The binder, a nanobody, covers a surface of a bacterial phosphoesterase formed mainly by strands near the target's C-terminus, together with adjoining loops and part of a helix. Charged and hydrophobic side chains lie side by side here.

Target sequence: MKKIVLLSDTHGLLREEVRALLAEADAVVHAGDFDTPEVADALRACAQPHLVRGNNDGAWAEDLPRTLAFTLEGVRFFLAHNRRDVPRGLNGVDVVVCGHSHKYAAEDRDGVLWLNPGGCGRRRFGLALTLCLMEVDAGRYRVEKIFLPREG

Starting nanobody sequence: EVQLVESGGGVVQPGGSLRLSCAASGFPLSFYTMYWYRQAAGIERELIASINPVGATEYVDSVKGRFTISRDNSENTMYLQMNSLRAEDTGLYYCAKPGPISYYPSVSTEPYLYWGQGTLVTVSS

Backbone model:
């Protein structure tokens, strides 16, 4: 069993409560828009980082892929910042993780979870700050939406 | 392996205070939303407080302002500070952890919960 922190759209701010959670994770998934090399480096230092570049990530992020496929404890992931970068007719995937909109979403589409963890960095447009925790084991998973405190 | 051990219950007068502890082992409690439940005689367990992995808390209205949930990640222990106790607070108090993974999205089930054995709180004059 692995404990995963899924986050996105940090936009140059990695909040202390998020840093503490990342330090305890077995794997980390970030769907892009780090906005600064410093945030990206903090994510790279985490256990088993799975990172894609977002639309705000400049030339400093050229070594990050635009999409990434990976498997954790039998659960198959496809990661992309923007939903339009996910191939049509995607096969062999259990969970698609996207960011960009800053809005949490979890939708079943023909047995595939389409998950957006929301934004958890700089507050934008009065939107709630969120991330997801996931447990994965033997091809099964549980997802929890986590609201960050409104202050800060 | 997953173990939750409640302590700190006892007999107290109305208006008094107690601090309950939930010692966790077999998992890092900081990575889970943790719960306090209570059960009065003849009724079902009720959720009274929760704390999520980033420290955000929620309370049922009947305890709001009187009870405070907290945790100490270095001790792997969760607490419930109970102030201004009333006779209606008498009951068996449990801490709870989310249980085994269930399939998503097609399984619409409440999380299975691991429970402690409970600690008895009696508020009487």
């Amino acid at each position: 069993m692995k404990k995963i922190v899924l986050l996105s759209d940090t936009h140059g701010l990695l909040r202390e409560e998020v840093r503490a959670l990342l330090a305890e994770a077995d794997a980390v998934v970030h769907a892009g828009d780090f906005d600064t090399p410093e945030v990206a480096d903090a994510l790279r230092a985490c256990a088993q980082p799975h990172l894609v570049r977002g639309n705000n990530d400049g030339a400093w992020a050229e070594d990050l892929p635009r999409t990434l496929a990976f498997t954790l404890e039998g659960v198959r992931f496809f990661l992309a910042h923007n939903r339009r970068d996910v191939p049509r007719g995607l096969n062999g995937v259990d969970v698609v993780v996207c960011g960009h909109s800053h809005k949490y979403a979890a939708e079943d589409r023909d047995g595939v979870l389409w998950l957006n963890p929301g934004g958890c960095g700089r507050r934008r447009f009065g939107l709630a700050l969120t991330l997801c925790l996931m447990e994965v084991d033997a091809g099964r998973y549980r997802v929890e939406k986590i609201f960050l405190p409104r202050e800060g | 392996e997953v173990q939750l051990v409640e302590s700190g219950g006892g007999v107290v007068q109305p208006g008094g205070s107690l601090r309950l502890s939930c010692a966790a082992s077999g998992f890092p409690l900081s990575f889970y939303t943790m719960y306090w439940y209570r059960q009065a005689a003849g009724i079902e367990r009720e959720l009274i407080a929760s704390i999520n992995p980033v420290g955000a808390t929620e309370y049922v209205d009947s305890v709001k302002g009187r009870f405070t949930i907290s945790r100490d990640n270095s001790e792997n222990t969760m607490y419930l500070q109970m102030n201004s106790l009333r006779a209606e607070d008498t009951g068996l108090y449990y801490c709870a952890k989310p249980g085994p993974i269930s399939y998503y999205p097609s399984v619409s089930t409440e999380p299975y919960l691991y429970w402690g054995q409970g600690t008895l709180v009696t508020v009487s004059s």

All structures and binding effects described here are predictions, not measurements. Residues are numbered sequentially along each chain, without an antibody numbering scheme. Every substitution is in the binder and is made on the working design, the best one so far, which also serves as the comparison.

Design 1 combines I101P and Y104G in CDR3. Ile101 rests against target Glu135, Arg140 and Tyr141, while Tyr104 contacts target Leu113 and Tyr141 and hydrogen-bonds to the latter through its backbone. The pair is predicted to be helpful and is carried forward. Pro101 keeps the partners of isoleucine, and Gly104 only grazes Tyr141. These contacts do not explain the gain, and neither substitution can be credited alone.

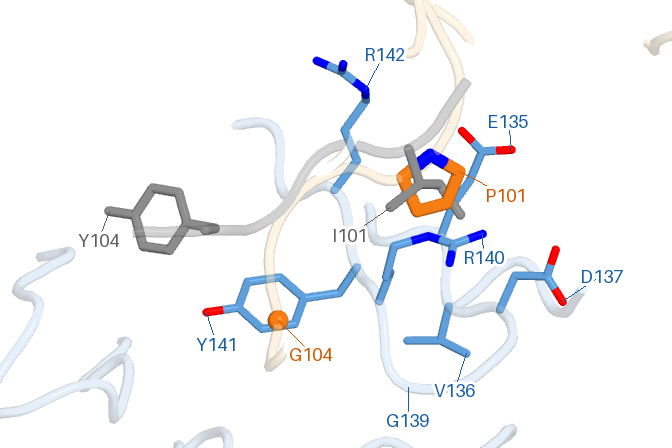
I101P and Y104G near target Glu135, Arg140 and Tyr141, with old side chains in gray, new ones in orange and target residues in blue. Each close-up shows one of several predicted models, with close polar atoms joined by dashes; only those that persist from model to model count as bonds in the text.

Design 2 makes P101L, replacing the proline that lies against target Glu135, Arg140 and Tyr141. Predicted affinity rises, and this becomes the working design. Leu101 retains those partners and also reaches target Val136, Asp137 and Arg142. Its longer side chain probably covers more of this patch, where even charged residues offer nonpolar stretches of carbon.

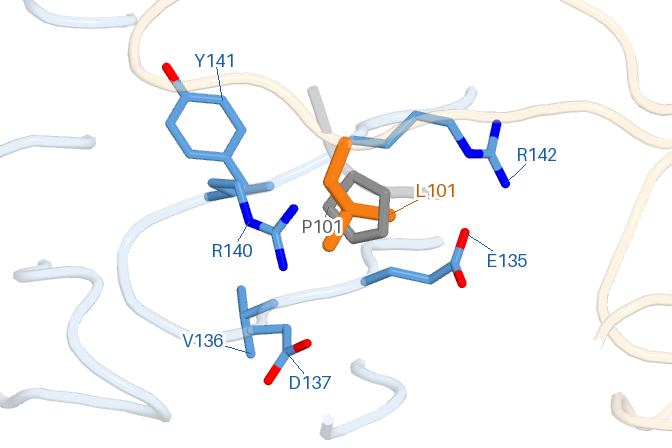
P101L beside target Glu135 to Asp137 and Arg140 to Arg142.

Design 3 pairs L101F with S102N. Leu101 spans the patch just described, and Ser102 shares a backbone hydrogen bond with target Tyr141. The design comes out behind in the prediction. Asn102 preserves the bond, but Phe101 misses target Val136 and Arg142, and binder Tyr103 shifts from target Gly139 and Arg140 to Tyr141. A rigid ring may fit less well than leucine, although the asparagine could also contribute.

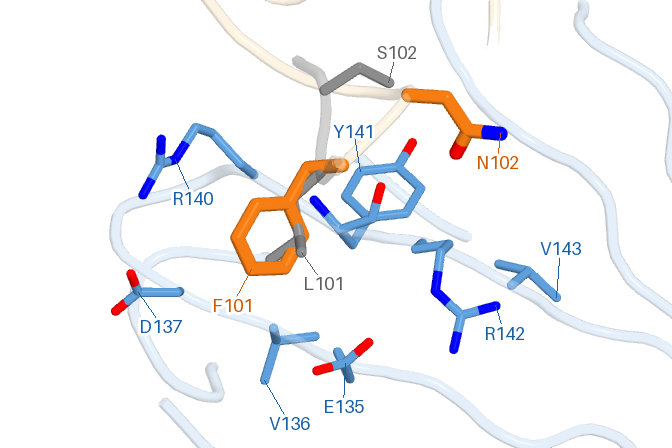
L101F and S102N near target Glu135, Tyr141 and Arg142.

Design 4 introduces N52Y in CDR2 and S102D in CDR3. Asn52 hydrogen-bonds to the backbone of target Phe147, and the Ser102 backbone to that of target Tyr141. Predicted affinity falls sharply. The variant cannot be placed reliably on the target, so its contacts are unknown. A bulky tyrosine might disrupt the bond to Phe147, or the new negative charge might be poorly tolerated.

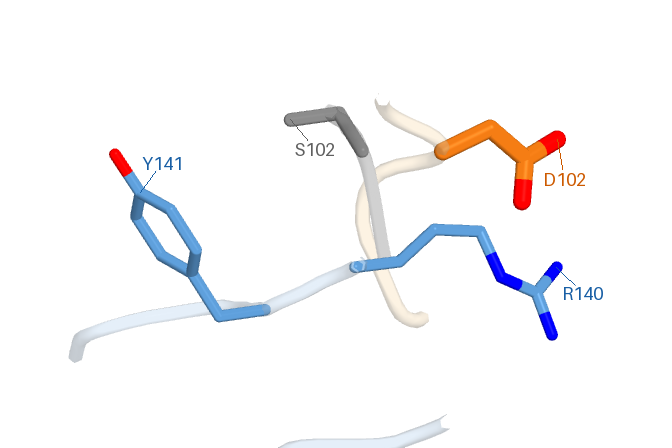
S102D near target Arg140 and Tyr141, with the variant laid onto the working design's pose.

Design 5 carries F31R in CDR1 and S102R. Phe31 lies against target Lys3, Val5 and Leu133, while Ser102 pairs with the backbone of target Tyr141. The combination comes out ahead in the prediction and becomes the working design. Arg31 trades the ring's contacts for a hydrogen bond from its backbone to Lys3, and Arg102 keeps the pairing. Binder Ser30 loses its bond to target Glu24, but binder Asn52 now meets target Ile146, and binder Ala56 meets target Phe147 and Pro149. Closer seating of CDR2 may underlie the gain, which cannot be assigned to either arginine.

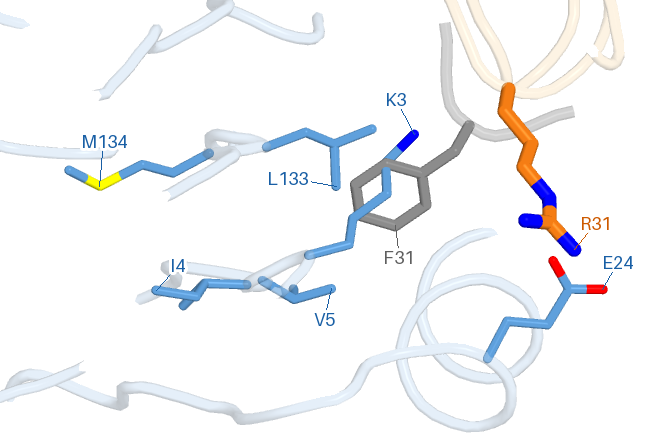
F31R among target Lys3, Val5, Glu24 and Leu133.

Design 6 combines T33I and A56E. The Thr33 backbone hydrogen-bonds to target Glu144, and Ala56 sits against target Phe147 and Pro149. Together they are predicted to be very harmful, and no dependable model of the complex results. Glutamate may be too large and polar for the alanine's nonpolar neighbors, though isoleucine could equally disturb CDR1.

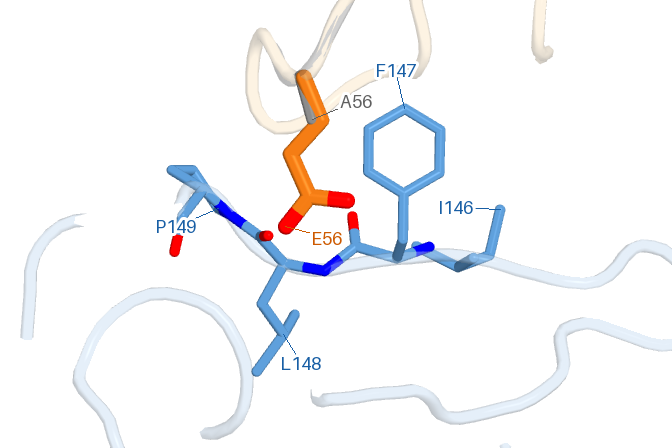
A56E near target Phe147 and Pro149, with the variant superimposed on the working design's pose.

Design 7 makes R31W and G99S, at residues whose backbones hydrogen-bond to target Lys3 and Arg142, respectively. The pair is expected to hurt. Trp31 contacts target Lys3, Glu24, Ala25 and Leu133, but Ser99 hardly reaches Arg142, and CDR2 loses contacts with target Ile146 and Phe147. These losses may outweigh whatever the large ring adds.

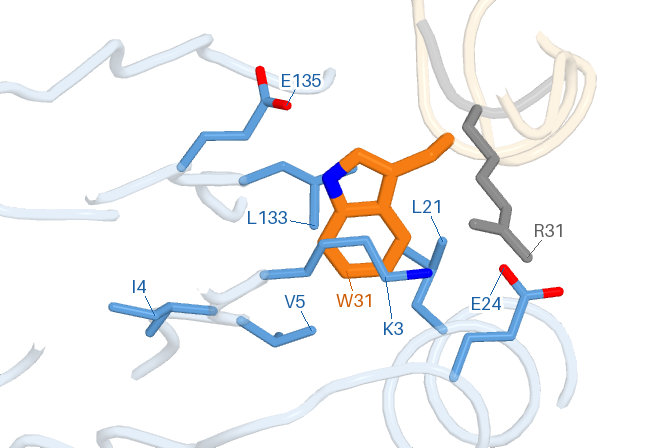
R31W beside target Lys3, Glu24 and Leu133.

Design 8 makes Y103D alone, removing a ring that leans on target Gly139 and Arg140. Predicted affinity falls. Asp103 still touches Arg140, but forms no salt bridge with it and loses Gly139. Coverage of this turn seems to matter more than a complementary charge.

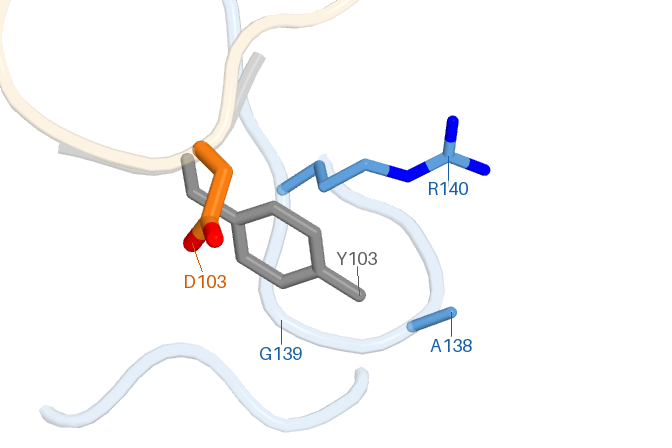
Y103D beside target Ala138, Gly139 and Arg140.

Design 9 introduces S106G at a serine with no lasting target contact. The substitution is predicted to be harmful. Gly106 likewise has no stable partner, while binder Leu101 loses touch with target Val136. The effect is probably indirect, perhaps because glycine loosens CDR3.

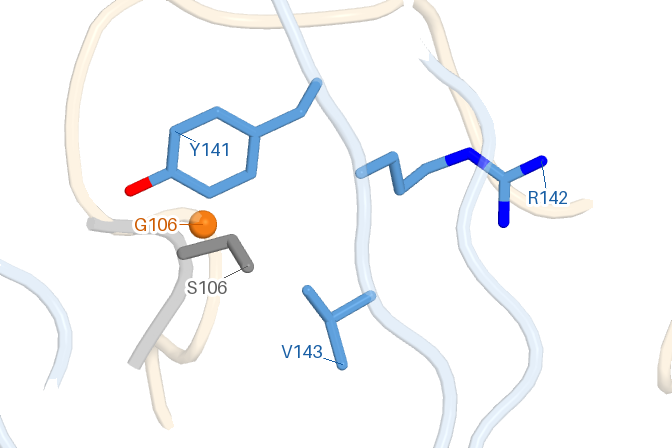
S106G shown with target Tyr141, Arg142 and Val143.

Design 10 joins L101I to S106Y. Leu101 covers target Glu135 to Asp137 and Arg140 to Arg142, whereas Ser106 has no regular partner. The design comes out far behind in the prediction. Ile101 gives up target Val136, Asp137 and Arg142, and binder Gly99 loses its bond to Arg142. Tyr106 reaches target Asp108 and binder Arg31 forms a salt bridge with target Glu24, but these do not compensate. Branching next to the backbone may shorten isoleucine's reach, though its effect is not separated from the tyrosine's.

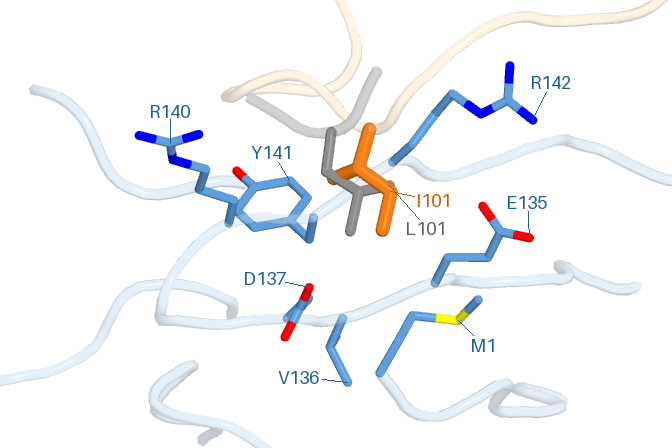
L101I near target Val136, Asp137 and Arg142.

Design 11 makes L101P alone, replacing the same broadly engaged leucine. Predicted affinity falls steeply. Pro101 touches only target Glu135, Arg140 and Tyr141, and binder Tyr103 moves from target Gly139 and Arg140 to Tyr141. This mirrors design 2 and supports the inference that leucine's wider coverage matters.

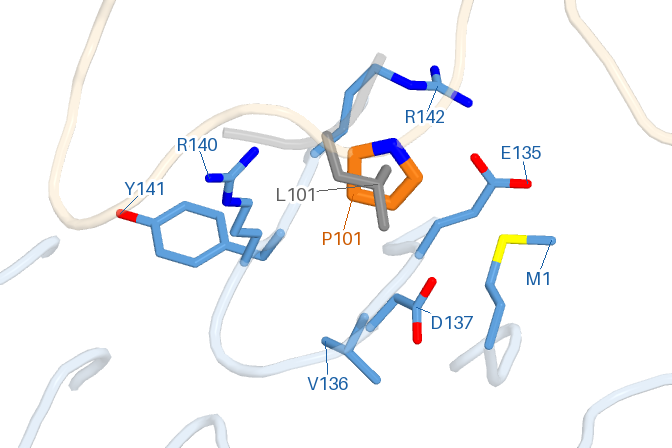
L101P beside target Glu135, Arg140 and Tyr141.

Design 12 combines L101P and Y103D, changing both that leucine and the tyrosine resting on target Gly139 and Arg140. The pair is expected to hurt. Pro101 again misses target Val136, Asp137 and Arg142, and Asp103 retains only Arg140. The setback is smaller than with L101P alone, so the effects do not simply add, and the contacts do not show why.

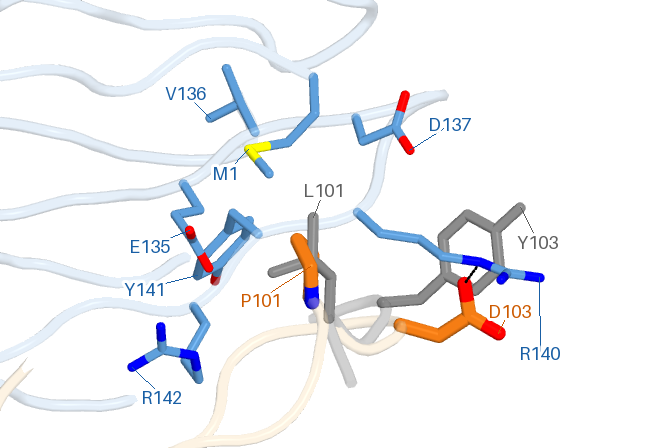
L101P and Y103D near target Asp137, Arg140 and Tyr141.

Design 13 introduces Y32D and G99D. Tyr32 lies against target Glu135 and hydrogen-bonds to it, while the Gly99 backbone bonds to target Arg142. The combination is predicted to be strongly harmful. Asp32 forms salt bridges with target Lys3 and Arg142 but sits close to the negative Glu135. Asp99 has no stable contact, and binder Leu101 loses target Glu135, Val136 and Asp137. Charge repulsion and a displaced CDR3 plausibly outweigh the new ion pairs.

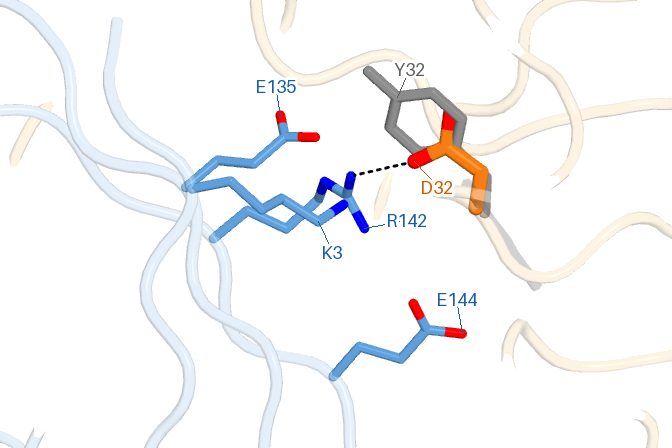
Y32D among target Lys3, Glu135, Arg142 and Glu144.

Design 14 pairs L101P with P105S. Leu101 occupies its patch around target Tyr141, and Pro105 nestles against target Asp108, Gly111, Val112 and Leu113. Predicted affinity falls by a wide margin. Pro101 shows its usual narrower reach, Ser105 merely brushes Tyr141, and binder Arg102 loses its backbone bond to that residue. CDR3 appears to lose support on both patches, although L101P alone already carries a large penalty.

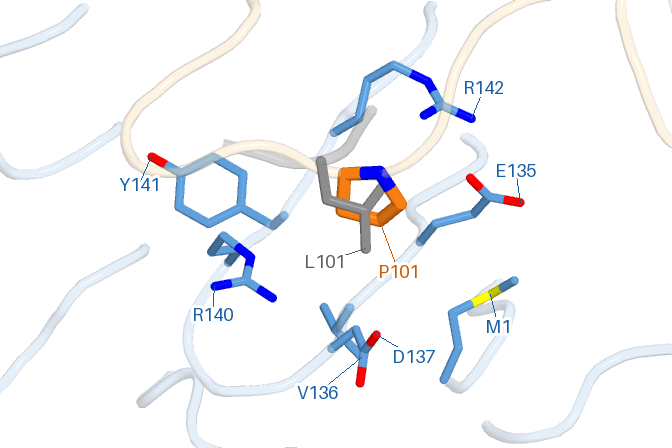
L101P shown with target Glu135, Tyr141 and Arg142.

Design 15 carries L101V and Y103I. The original side chains both touch target Arg140, with the leucine extending across to Val136 and the tyrosine to Gly139. The design is expected to hurt greatly. Val101 keeps only target Glu135, Arg140 and Tyr141, Ile103 makes no lasting contact, and binder Gly99 loses its bond to target Arg142. Both replacements are smaller and branch next to the backbone, so they may be unable to span these surfaces.

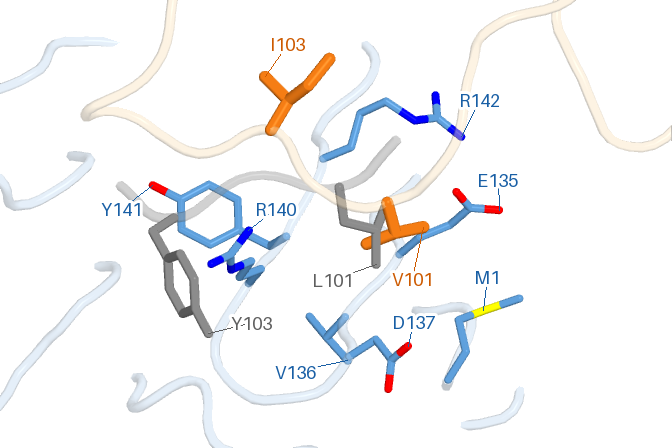
L101V and Y103I near target Glu135, Arg140 and Tyr141.

Design 16 makes N52I and P105I. Asn52 touches target Ile146 and bonds to the backbone of target Phe147, while Pro105 rests on target Asp108 and Gly111 to Leu113. The pair comes out far behind in the prediction. Ile105 keeps the proline's partners, but Ile52 loses the hydrogen bond. Binder Pro53, Val54 and Ala56 lose target Ile146, Leu148 and Phe147, respectively, although Val54 gains target Ala20. The pattern suggests that CDR2 is unseated, but a cost from losing proline's rigidity cannot be excluded.

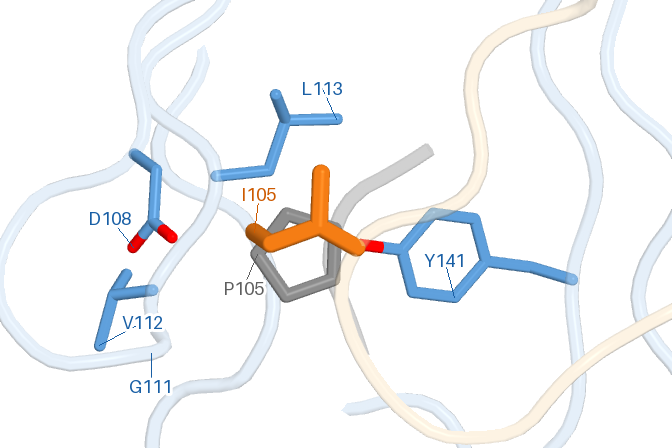
P105I against target Asp108, Gly111, Val112 and Leu113.

The best design overall is design 5, which differs from the start by F31R, I101L, S102R and Y104G. It comes out far ahead of the start in the prediction, and its interface is modelled with confidence.

Final sequence: EVQLVESGGGVVQPGGSLRLSCAASGFPLSRYTMYWYRQAAGIERELIASINPVGATEYVDSVKGRFTISRDNSENTMYLQMNSLRAEDTGLYYCAKPGPLRYGPSVSTEPYLYWGQGTLVTVSS

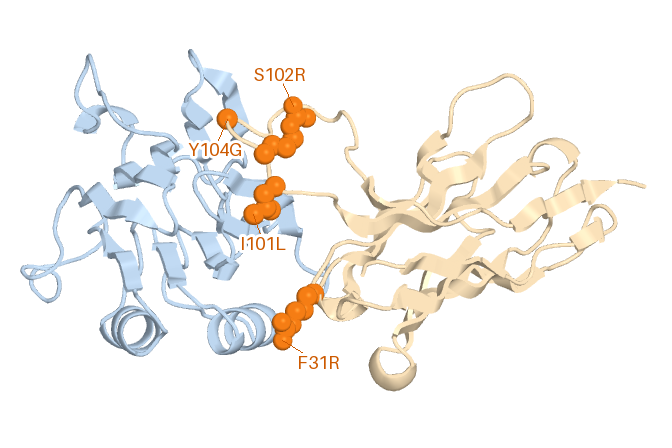
The whole final complex, with the target in pale blue, the binder in pale orange and side chains that differ from the start as orange spheres.

The predictions favor a binder whose CDR3 follows target Tyr141 and Arg142 through backbone hydrogen bonds from positions 99, 102 and 104. The clearest side-chain preferences are leucine at 101, reaching across target Glu135 to Asp137 and Arg140 to Arg142, tyrosine at 103 over the adjoining turn, and serine over glycine at 106. Evidence from paired substitutions is less direct, but supports glycine at 99, proline at 105 beside target Leu113, and tyrosine at 32 against target Glu135. In CDR2 it supports a hydrogen-bonding asparagine at 52 and a small nonpolar residue at 56, both next to target Phe147. Arginines at 31 and 102 are favored together, though their modelled bonds use the backbone.

The predictions disfavor proline at 101 and aspartate at 103, as well as the combinations that put isoleucine, valine or phenylalanine at 101 or acidic residues at 32, 56, 99 or 102. New salt bridges or larger rings are not expected to help when they come at the cost of backbone hydrogen bonds or the close fit of CDR2 and CDR3.